# Mutating a minibinder against an FAD/NAD(P)-binding domain

A phenylalanine on one of the target's strands lay where two parts of the starting binder met, touched by both its first strand and its third helix. The target was the FAD-dependent urate hydroxylase HpyO/Asp monooxygenase CreE-like FAD/NAD(P)-binding domain-containing protein from Nostocaceae, possibly just one domain of it.

Target: MNSSTLNLNISPVTFAIIGGGFSGSLVAANLLRNATMPLSIKLIERNSEVGRGVAYGTQVNCHLLNVPAGKMSAFPDELNHFLNWLHQNGHQEVTAATFVPRQVYGDYVQATLKEAEVNAPANVRLERIVDKAIAIETTTHSTTVYLSSGQRLYVKKLY

Starting binder, 84 residues: DDDDDDDDDNVYIIPLDPDMAAFERFIKEMEDSVDDGDDELNKAVQKLKKIMEKAKKSNSSAAFVEFNHLLAKFLLLFAEKINQ

The predicted pose of the binder on its target:
């Protein structure tokens, strides 16, 4: 609807988050939850980013988090957010001291991102792009992200 | 540029995949975009750099969670400041 002649007042800042597994999704969730201005968020993730960590090398889905559940809230102002979710989602036996499987944390991350998106103001928007970034090409004046689908995300740094 | 492609006006790439060279360039570009007199943003950038190194070195899930919310906090502060 809006024309390009109104772009400065209508073009929100866009953050294009490339990968990162849990980190990308949790950054997006925190942005959605806490933004006080118009904001556009593009989250580019592969299908298997949940439960996989390059930092862990040989991580498998049944491996446990290396920190107790009580320290794994997605939100710094709701320290029990993960624990409460666990108790509401079939893990009533878990305490703050329990180490939970990474797959369970992945389910929590997905649910938390969805909830943050639903609760966000209308001018704070998330677009999920299920794809793999295969190249990032940077010049002095632009950056292009190439996705395996053939889609490109182009950024003009001069604007 | 007044054409119909509005996607790239205020677009910032946040490269969180395992190739951290792109993330280091991102952080430097953010620092270069921050007014030298803006102590709040400069302090936030330095704190973010420190926690990211801690998270990578410790491989602690909690350190990565702390990194995630600090990055989001920085990005929101940055977005607020560039609209002023």
């Amino acid at each position: 609807m809006n024309s390009s002649t109104l772009n400065l007042n209508i073009s929100p800042v866009t953050f294009a988050i490339i990968g990162g597994g849990f980190s990308g999704s949790l950054v997006a969730a925190n942005l959605l939850r806490n933004a006080t201005m118009p904001l556009s968020i593009k989250l580019i993730e592969r299908n298997s980013e949940v439960g996989r960590g390059v930092a862990y090398g040989t991580q498998v889905n049944c491996h446990l988090l290396n920190v107790p559940a009580g320290k794994m809230s997605a939100f710094p102002d709701e320290l029990n957010h993960f624990l409460n979710w666990l108790h509401q989602n079939g893990h009533q036996e878990v305490t703050a001291a329990t180490f939970v499987p990474r797959q369970v944390y992945g389910d929590y991350v997905q649910a938390t991102l969805k909830e943050a998106e639903v609760n966000a103001p209308a001018n704070v928007r998330l677009e999920r792009i299920v794809d793999k970034a295969i190249a990032i090409e940077t010049t002095t004046h632009s950056t292009t992200v190439y996705l395996s689908s053939g889609q490109r995300l182009y950024v003009k740094k001069l604007y | 540029d007044d054409d119909d492609d509005d996607d790239d006006d205020n677009v910032y790439i946040i490269p969180l995949d395992p190739d951290m060279a792109a993330f280091e360039r991102f952080i430097k570009e953010m620092e270069d975009s921050v007014d030298d007199g803006d102590d709040e943003l400069n302090k936030a950038v330095q704190k973010l750099k420190k926690i990211m190194e801690k998270a990578k070195k410790s491989n602690s899930s909690a350190a990565f969670v702390e990194f995630n919310h600090l990055l989001a906090k920085f990005l929101l502060l940055f977005a607020e400041k560039i609209n002023q």

All structures and changes in binding were computed, not measured. Each round mutated the best binder so far, called the parent.

Round 1. Asp1Tyr, Asp2Gln and Leu75Arg made predicted binding far weaker. The aspartates had made no steady contact, whereas Leu75, on the third helix, had rested against target Phe15 and Leu31. Burying a charge there probably hurt, although the variant could not be placed reliably on the target.

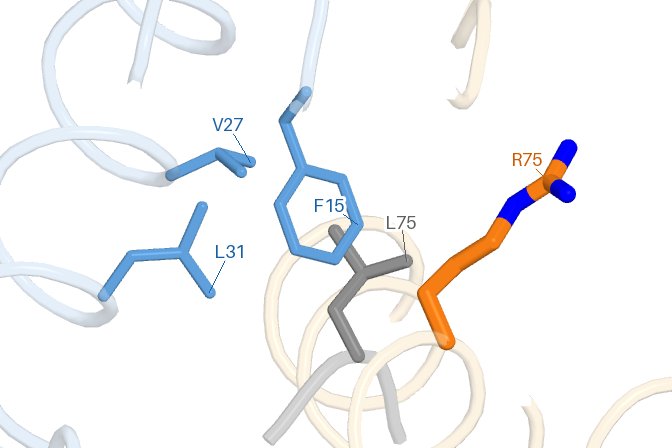
Leu75Arg near target Phe15, Val27 and Leu31, with the old side chain gray, the new one orange and the target's residues blue. Only one of the repeated predictions is pictured each time, with dashes for its possible hydrogen bonds; the text follows the consensus of the predictions, so the two can differ.

Round 2. Val11Ser, Tyr12Phe and Pro15Asn, all on the first strand, left predicted affinity about level. Ser11 stayed against target Thr14 and Val155 and added a backbone hydrogen bond to Lys156, Phe12 reached target Lys157 and Leu158, and Asn15 remained peripheral. Strand pairing works through the backbone, which may explain the tolerance. The parent was kept.

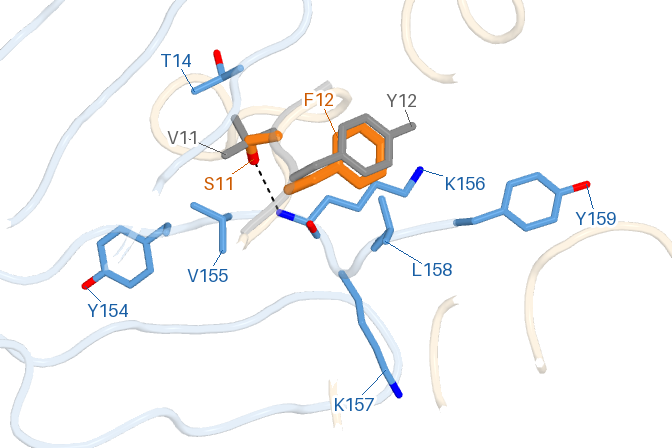
Tyr12Phe and Val11Ser with target Thr14, Val155, Lys156 and Leu158.

Round 3. With Asp6Tyr, Glu29Arg and Leu76Tyr, computed binding went down. Position 6 stayed off the interface, and Arg29 gained target Thr138 and Leu158. On the third helix, Tyr76 kept target Asn34 and Ala35 but lost Leu31, suggesting that the ring fitted this helical surface less well than leucine.

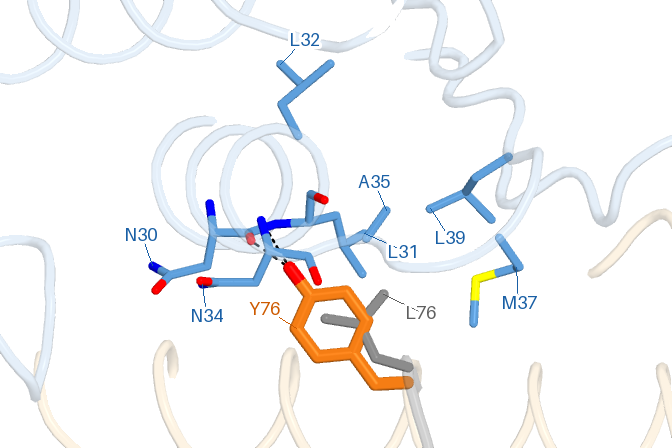
Leu76Tyr beside target Leu31, Asn34 and Ala35.

Round 4. Asp2Gln, Ala62Tyr and Ala79Leu scored alongside the parent and were not retained. Leu79 extended its nonpolar contacts to target Leu39, but Tyr62 only grazed target Val67, where alanine had sat closely. Gln2 stayed free. The gain and loss along the third helix may have cancelled.

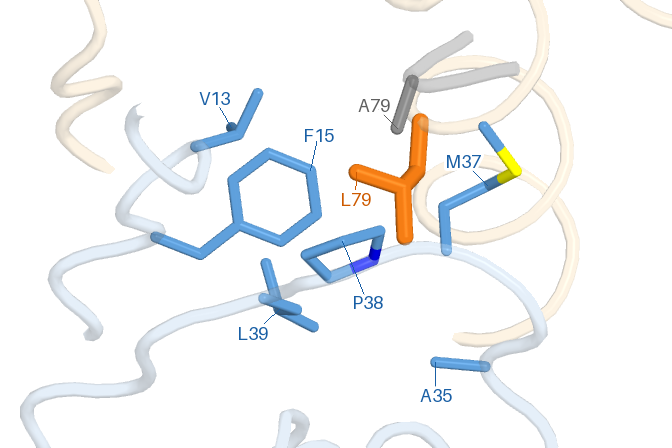
Ala79Leu among target Val13, Phe15, Met37 and Leu39.

Round 5. His69Gln and Asn83Leu raised predicted affinity, and both entered the parent. His69 had simply leaned on target Pro76, while the glutamine also hydrogen-bonded to the backbone of target Ser73 and Ala74. At the helix's end, Leu83 settled against target Val13 and Met37, which asparagine had scarcely reached. Either match, amide to backbone or nonpolar to nonpolar, could have contributed.

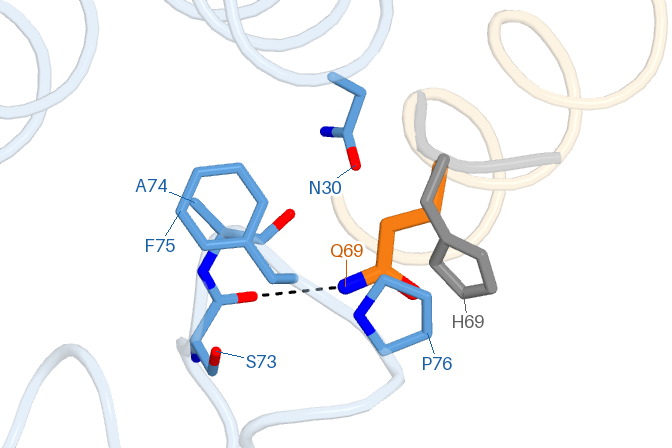
His69Gln beside target Ser73, Ala74 and Pro76.

Round 6. After Ile13Lys, Glu29Gly and Phe78Val, computed binding was essentially unchanged, and the parent stayed. The binder shifted, however. Position 13 left target Ile18, Val145 and Val155 for Leu64, Leu65, Asn66 and Phe99, Val78 lost target Phe15, and Gly29 made no steady contact. With the placement altered, this did not show that lysine suited the original nonpolar patch.

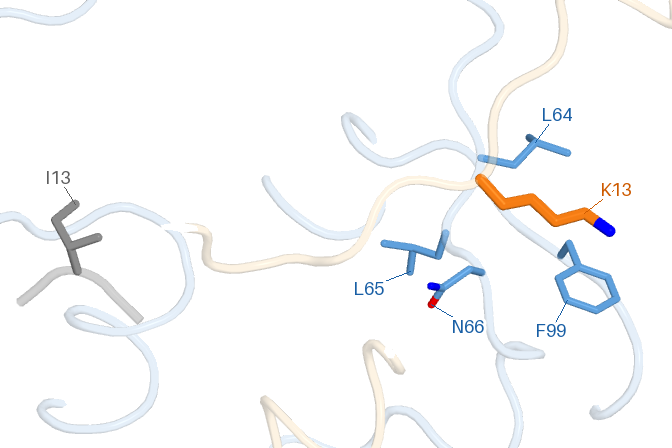
Ile13Lys with target Leu64, Leu65, Asn66 and Phe99, the old binder overlaid on the new pose.

Round 7. Ser61Gln and Ala72Ser made little difference to predicted affinity and were dropped. At the start of the third helix, Gln61 gave up hydrogen bonds to the backbone of target His63 and Leu64 but still bonded to Asn66. Ser72 lost target Val27 while keeping Asn30 and Leu31, perhaps because it remained small.

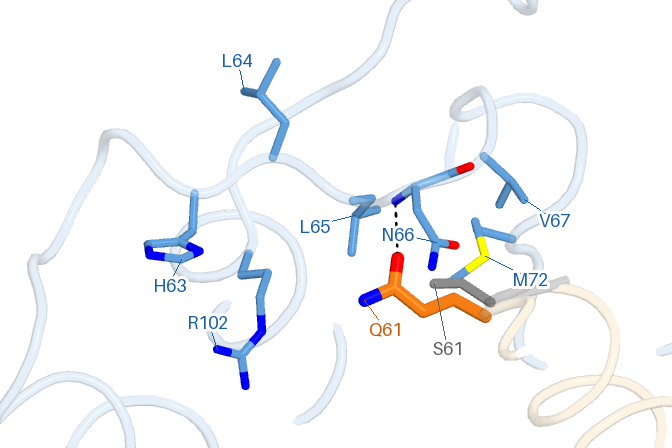
Ser61Gln near target Leu65, Asn66 and Met72.

Round 8. Leu16Phe, Met30Arg and Val65Gly scored far below the parent. Just beyond the strand, Phe16 traded target Ser23 for Gly19, Gly20 and Gly24, while Arg30 merely brushed target Tyr159. Gly65 lost target Met72, and neighbouring contacts with target Asn66 and Val67 went too. Glycine may have loosened the helix, though its effect was not isolated.

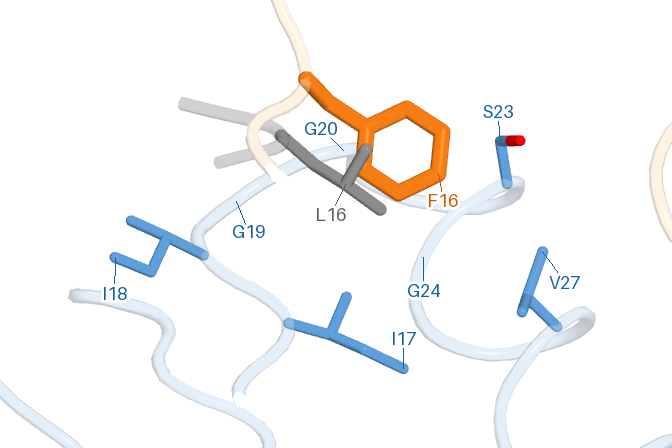
Leu16Phe beside target Ile17, Gly19, Gly20 and Ser23.

Round 9. Ile13Leu, Phe67Leu and Leu75Ile gave stronger predicted binding and were carried forward. Leu13 kept target Ile18 and Val155, exchanged Val145 for Ile136, and formed a backbone hydrogen bond with Lys156. Leu67 still met target Tyr56, and Ile75 still covered target Phe15 and Leu31. Binder Phe26 and Phe74 also gained target Leu158. Reshaping these side chains while keeping them nonpolar plausibly refined the fit.

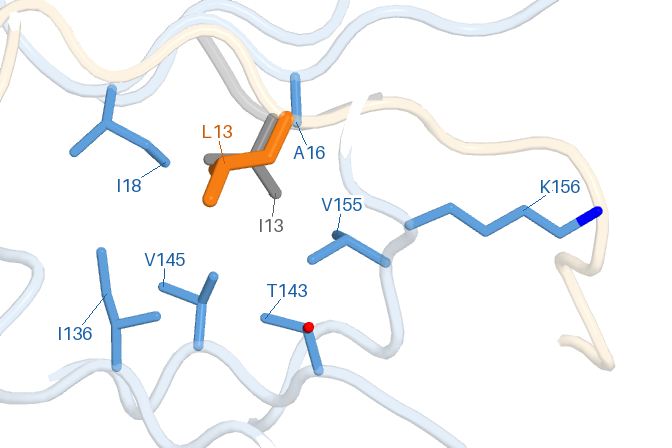
Ile13Leu among target Ile18, Ile136, Val155 and Lys156.

Round 10. With Ile14Leu, Leu67Phe and Glu80Arg, predicted affinity fell. Ile14 had touched target Phe15, Ile17 and Leu158 and paired with the backbone of Ala16 and Ile18. The variant sat differently, with Leu14 out of steady contact, Phe67 on target Leu65 and Arg80 hardly engaged. Isoleucine's branching near the backbone favours strands, which may have mattered.

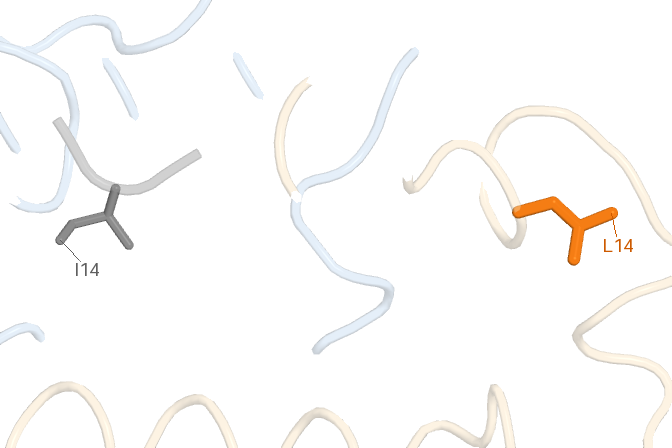
Ile14Leu with the old binder overlaid on the new pose and no target residue near enough to draw.

Round 11. Asp7Glu, Val11His and Leu76Ile scored about even with the parent, which was kept. Glu7 stayed off the target, and His11 reproduced valine's contacts, again suggesting a permissive position. Ile76 lost target Met37 but, unlike the earlier tyrosine, held Leu31.

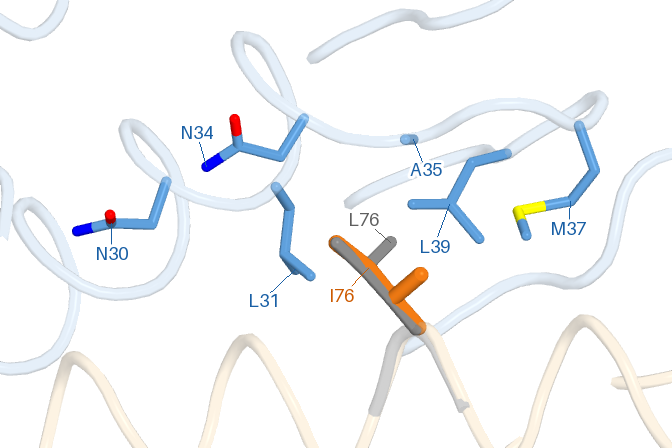
Leu76Ile near target Leu31, Asn34, Ala35 and Met37.

Round 12. Leu13Thr, Ile14Leu and Leu83Phe sent computed binding sharply down. The binder shifted, and positions 13 and 14 lost their nonpolar packing and their backbone bonds to target Lys156, Ala16 and Ile18. Phe83 kept target Met37 but left Val13. Both variants carrying Leu14 had thus lost pairing there, casting suspicion on it, although polar Thr13 could have added to the damage.

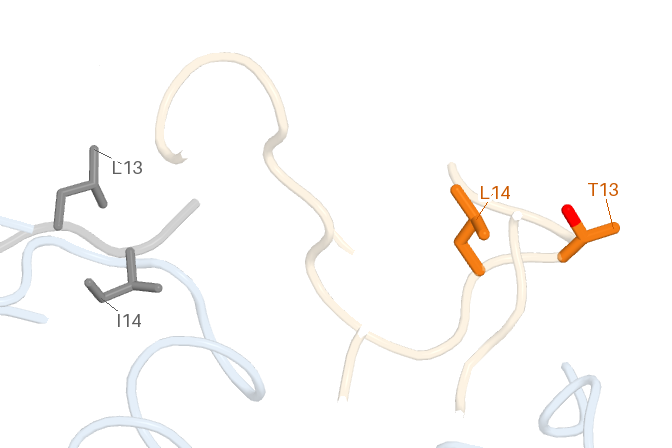
Leu13Thr and Ile14Leu, the old binder overlaid on the new pose, with no target residue within drawing range.

Round 13. Tyr12Lys, Pro15Asn and Ser61Asp scored above the parent and replaced it. Asp61 formed a salt bridge with target Arg102 while hydrogen-bonding to Asn66. Lys12 preserved the backbone bonds to target Thr14 and Ala16, and Asn15 lay against target Ile18. The charge pair was a plausible cause, since the variant with neutral Gln61 had shown no gain, but the three mutations were not separated.

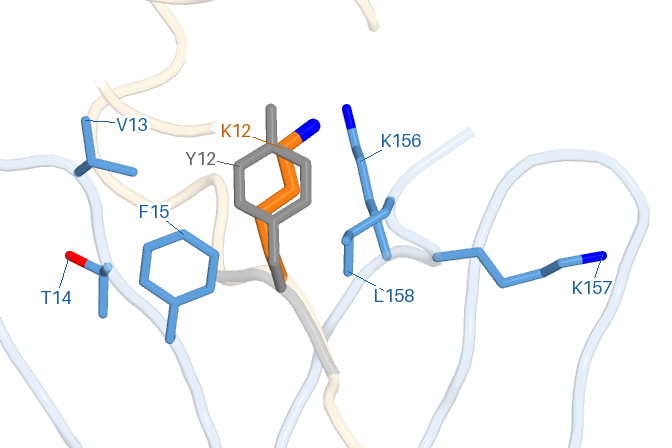
Tyr12Lys beside target Thr14, Phe15 and Leu158.

Round 14. For Asn15Gln, Asp17Ile and Ala62Leu, predicted affinity was much lower. Gln15 moved from target Ile18 to Ile136, Ile17 remained marginal in its loop, and Leu62 added target Lys71 to Val67. Binder Leu13 lost its backbone bond to target Lys156, hinting at a disturbed strand, but the contacts did not fully explain so large a drop.

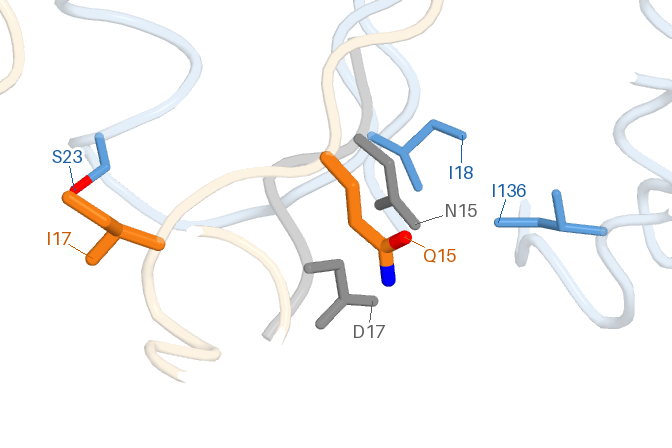
Asp17Ile and Asn15Gln with target Ile18, Ser23 and Ile136.

Round 15. Asn10Glu and Asn15Leu weakened predicted binding. Position 10, just before the strand, remained peripheral. Leu15 made backbone bonds with target Ala16 and Ile18, but binder Leu13 lost its packing against those residues and target Val145. The strand may have settled less snugly.

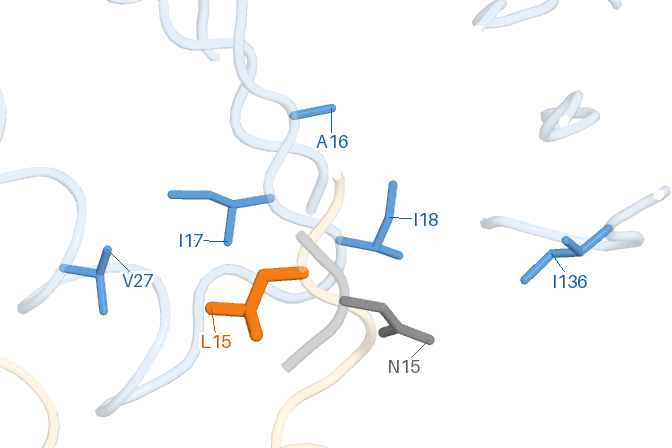
Asn15Leu near target Ala16, Ile17 and Ile18.

Round 16. With Asp9Phe and Asp61Leu, predicted affinity fell steeply. Loop position 9 scarcely met the target in either form. Leu61 lay against target Phe22, Leu65 and Met72 but lacked the Arg102 salt bridge and the Asn66 hydrogen bonds. Nonpolar contact apparently could not replace these, though two backbone bonds to target Lys156 also disappeared.

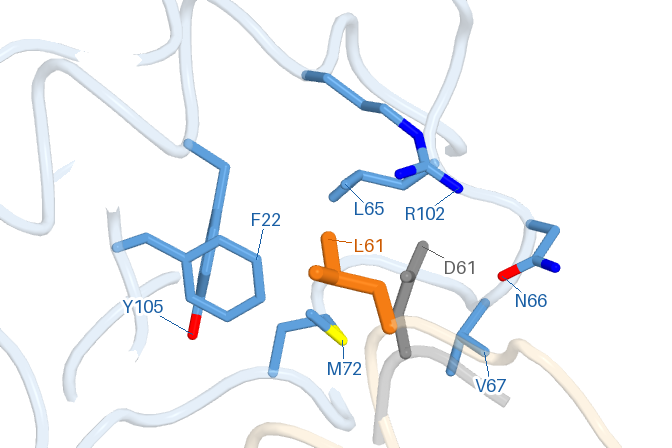
Asp61Leu among target Phe22, Asn66, Met72 and Arg102.

The best design came from round 13 and carried Tyr12Lys, Ile13Leu, Pro15Asn, Ser61Asp, Phe67Leu, His69Gln, Leu75Ile and Asn83Leu. Its predicted binding was far stronger than the starting binder's, and its interface was modelled with confidence.

Final binder: DDDDDDDDDNVKLINLDPDMAAFERFIKEMEDSVDDGDDELNKAVQKLKKIMEKAKKSNSDAAFVELNQLLAKFILLFAEKILQ

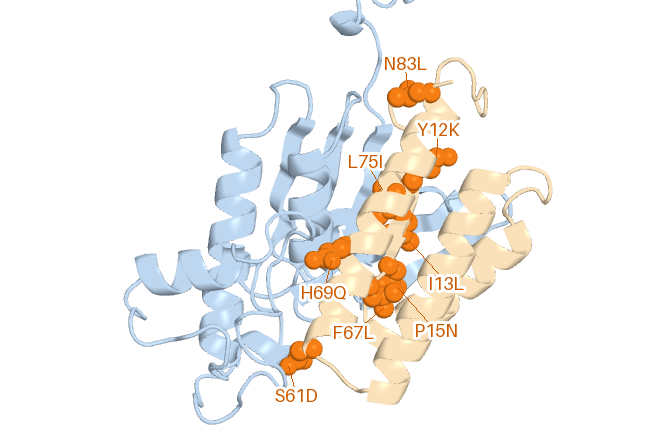
The final complex, with the target pale blue, the binder pale orange and side chains that differ from the start as orange spheres.

The predictions favoured a binder strand paired with the backbone of target Thr14, Ala16, Ile18 and Lys156. Binder positions 11 and 12 tolerated varied side chains, while the best combination continued with Leu13, Ile14 and Asn15. Along the third helix, they favoured Asp61 facing target Arg102, Gln69 bonding to the target's loop backbone, and aliphatic side chains at 75, 76, 79 and 83 covering target Val13, Phe15, Leu31 and Met37. As far as grouped mutations could show, the choices to avoid were leucine at 14 or 61, leucine or glutamine at 15, glycine at 65, arginine at 75 and tyrosine at 76.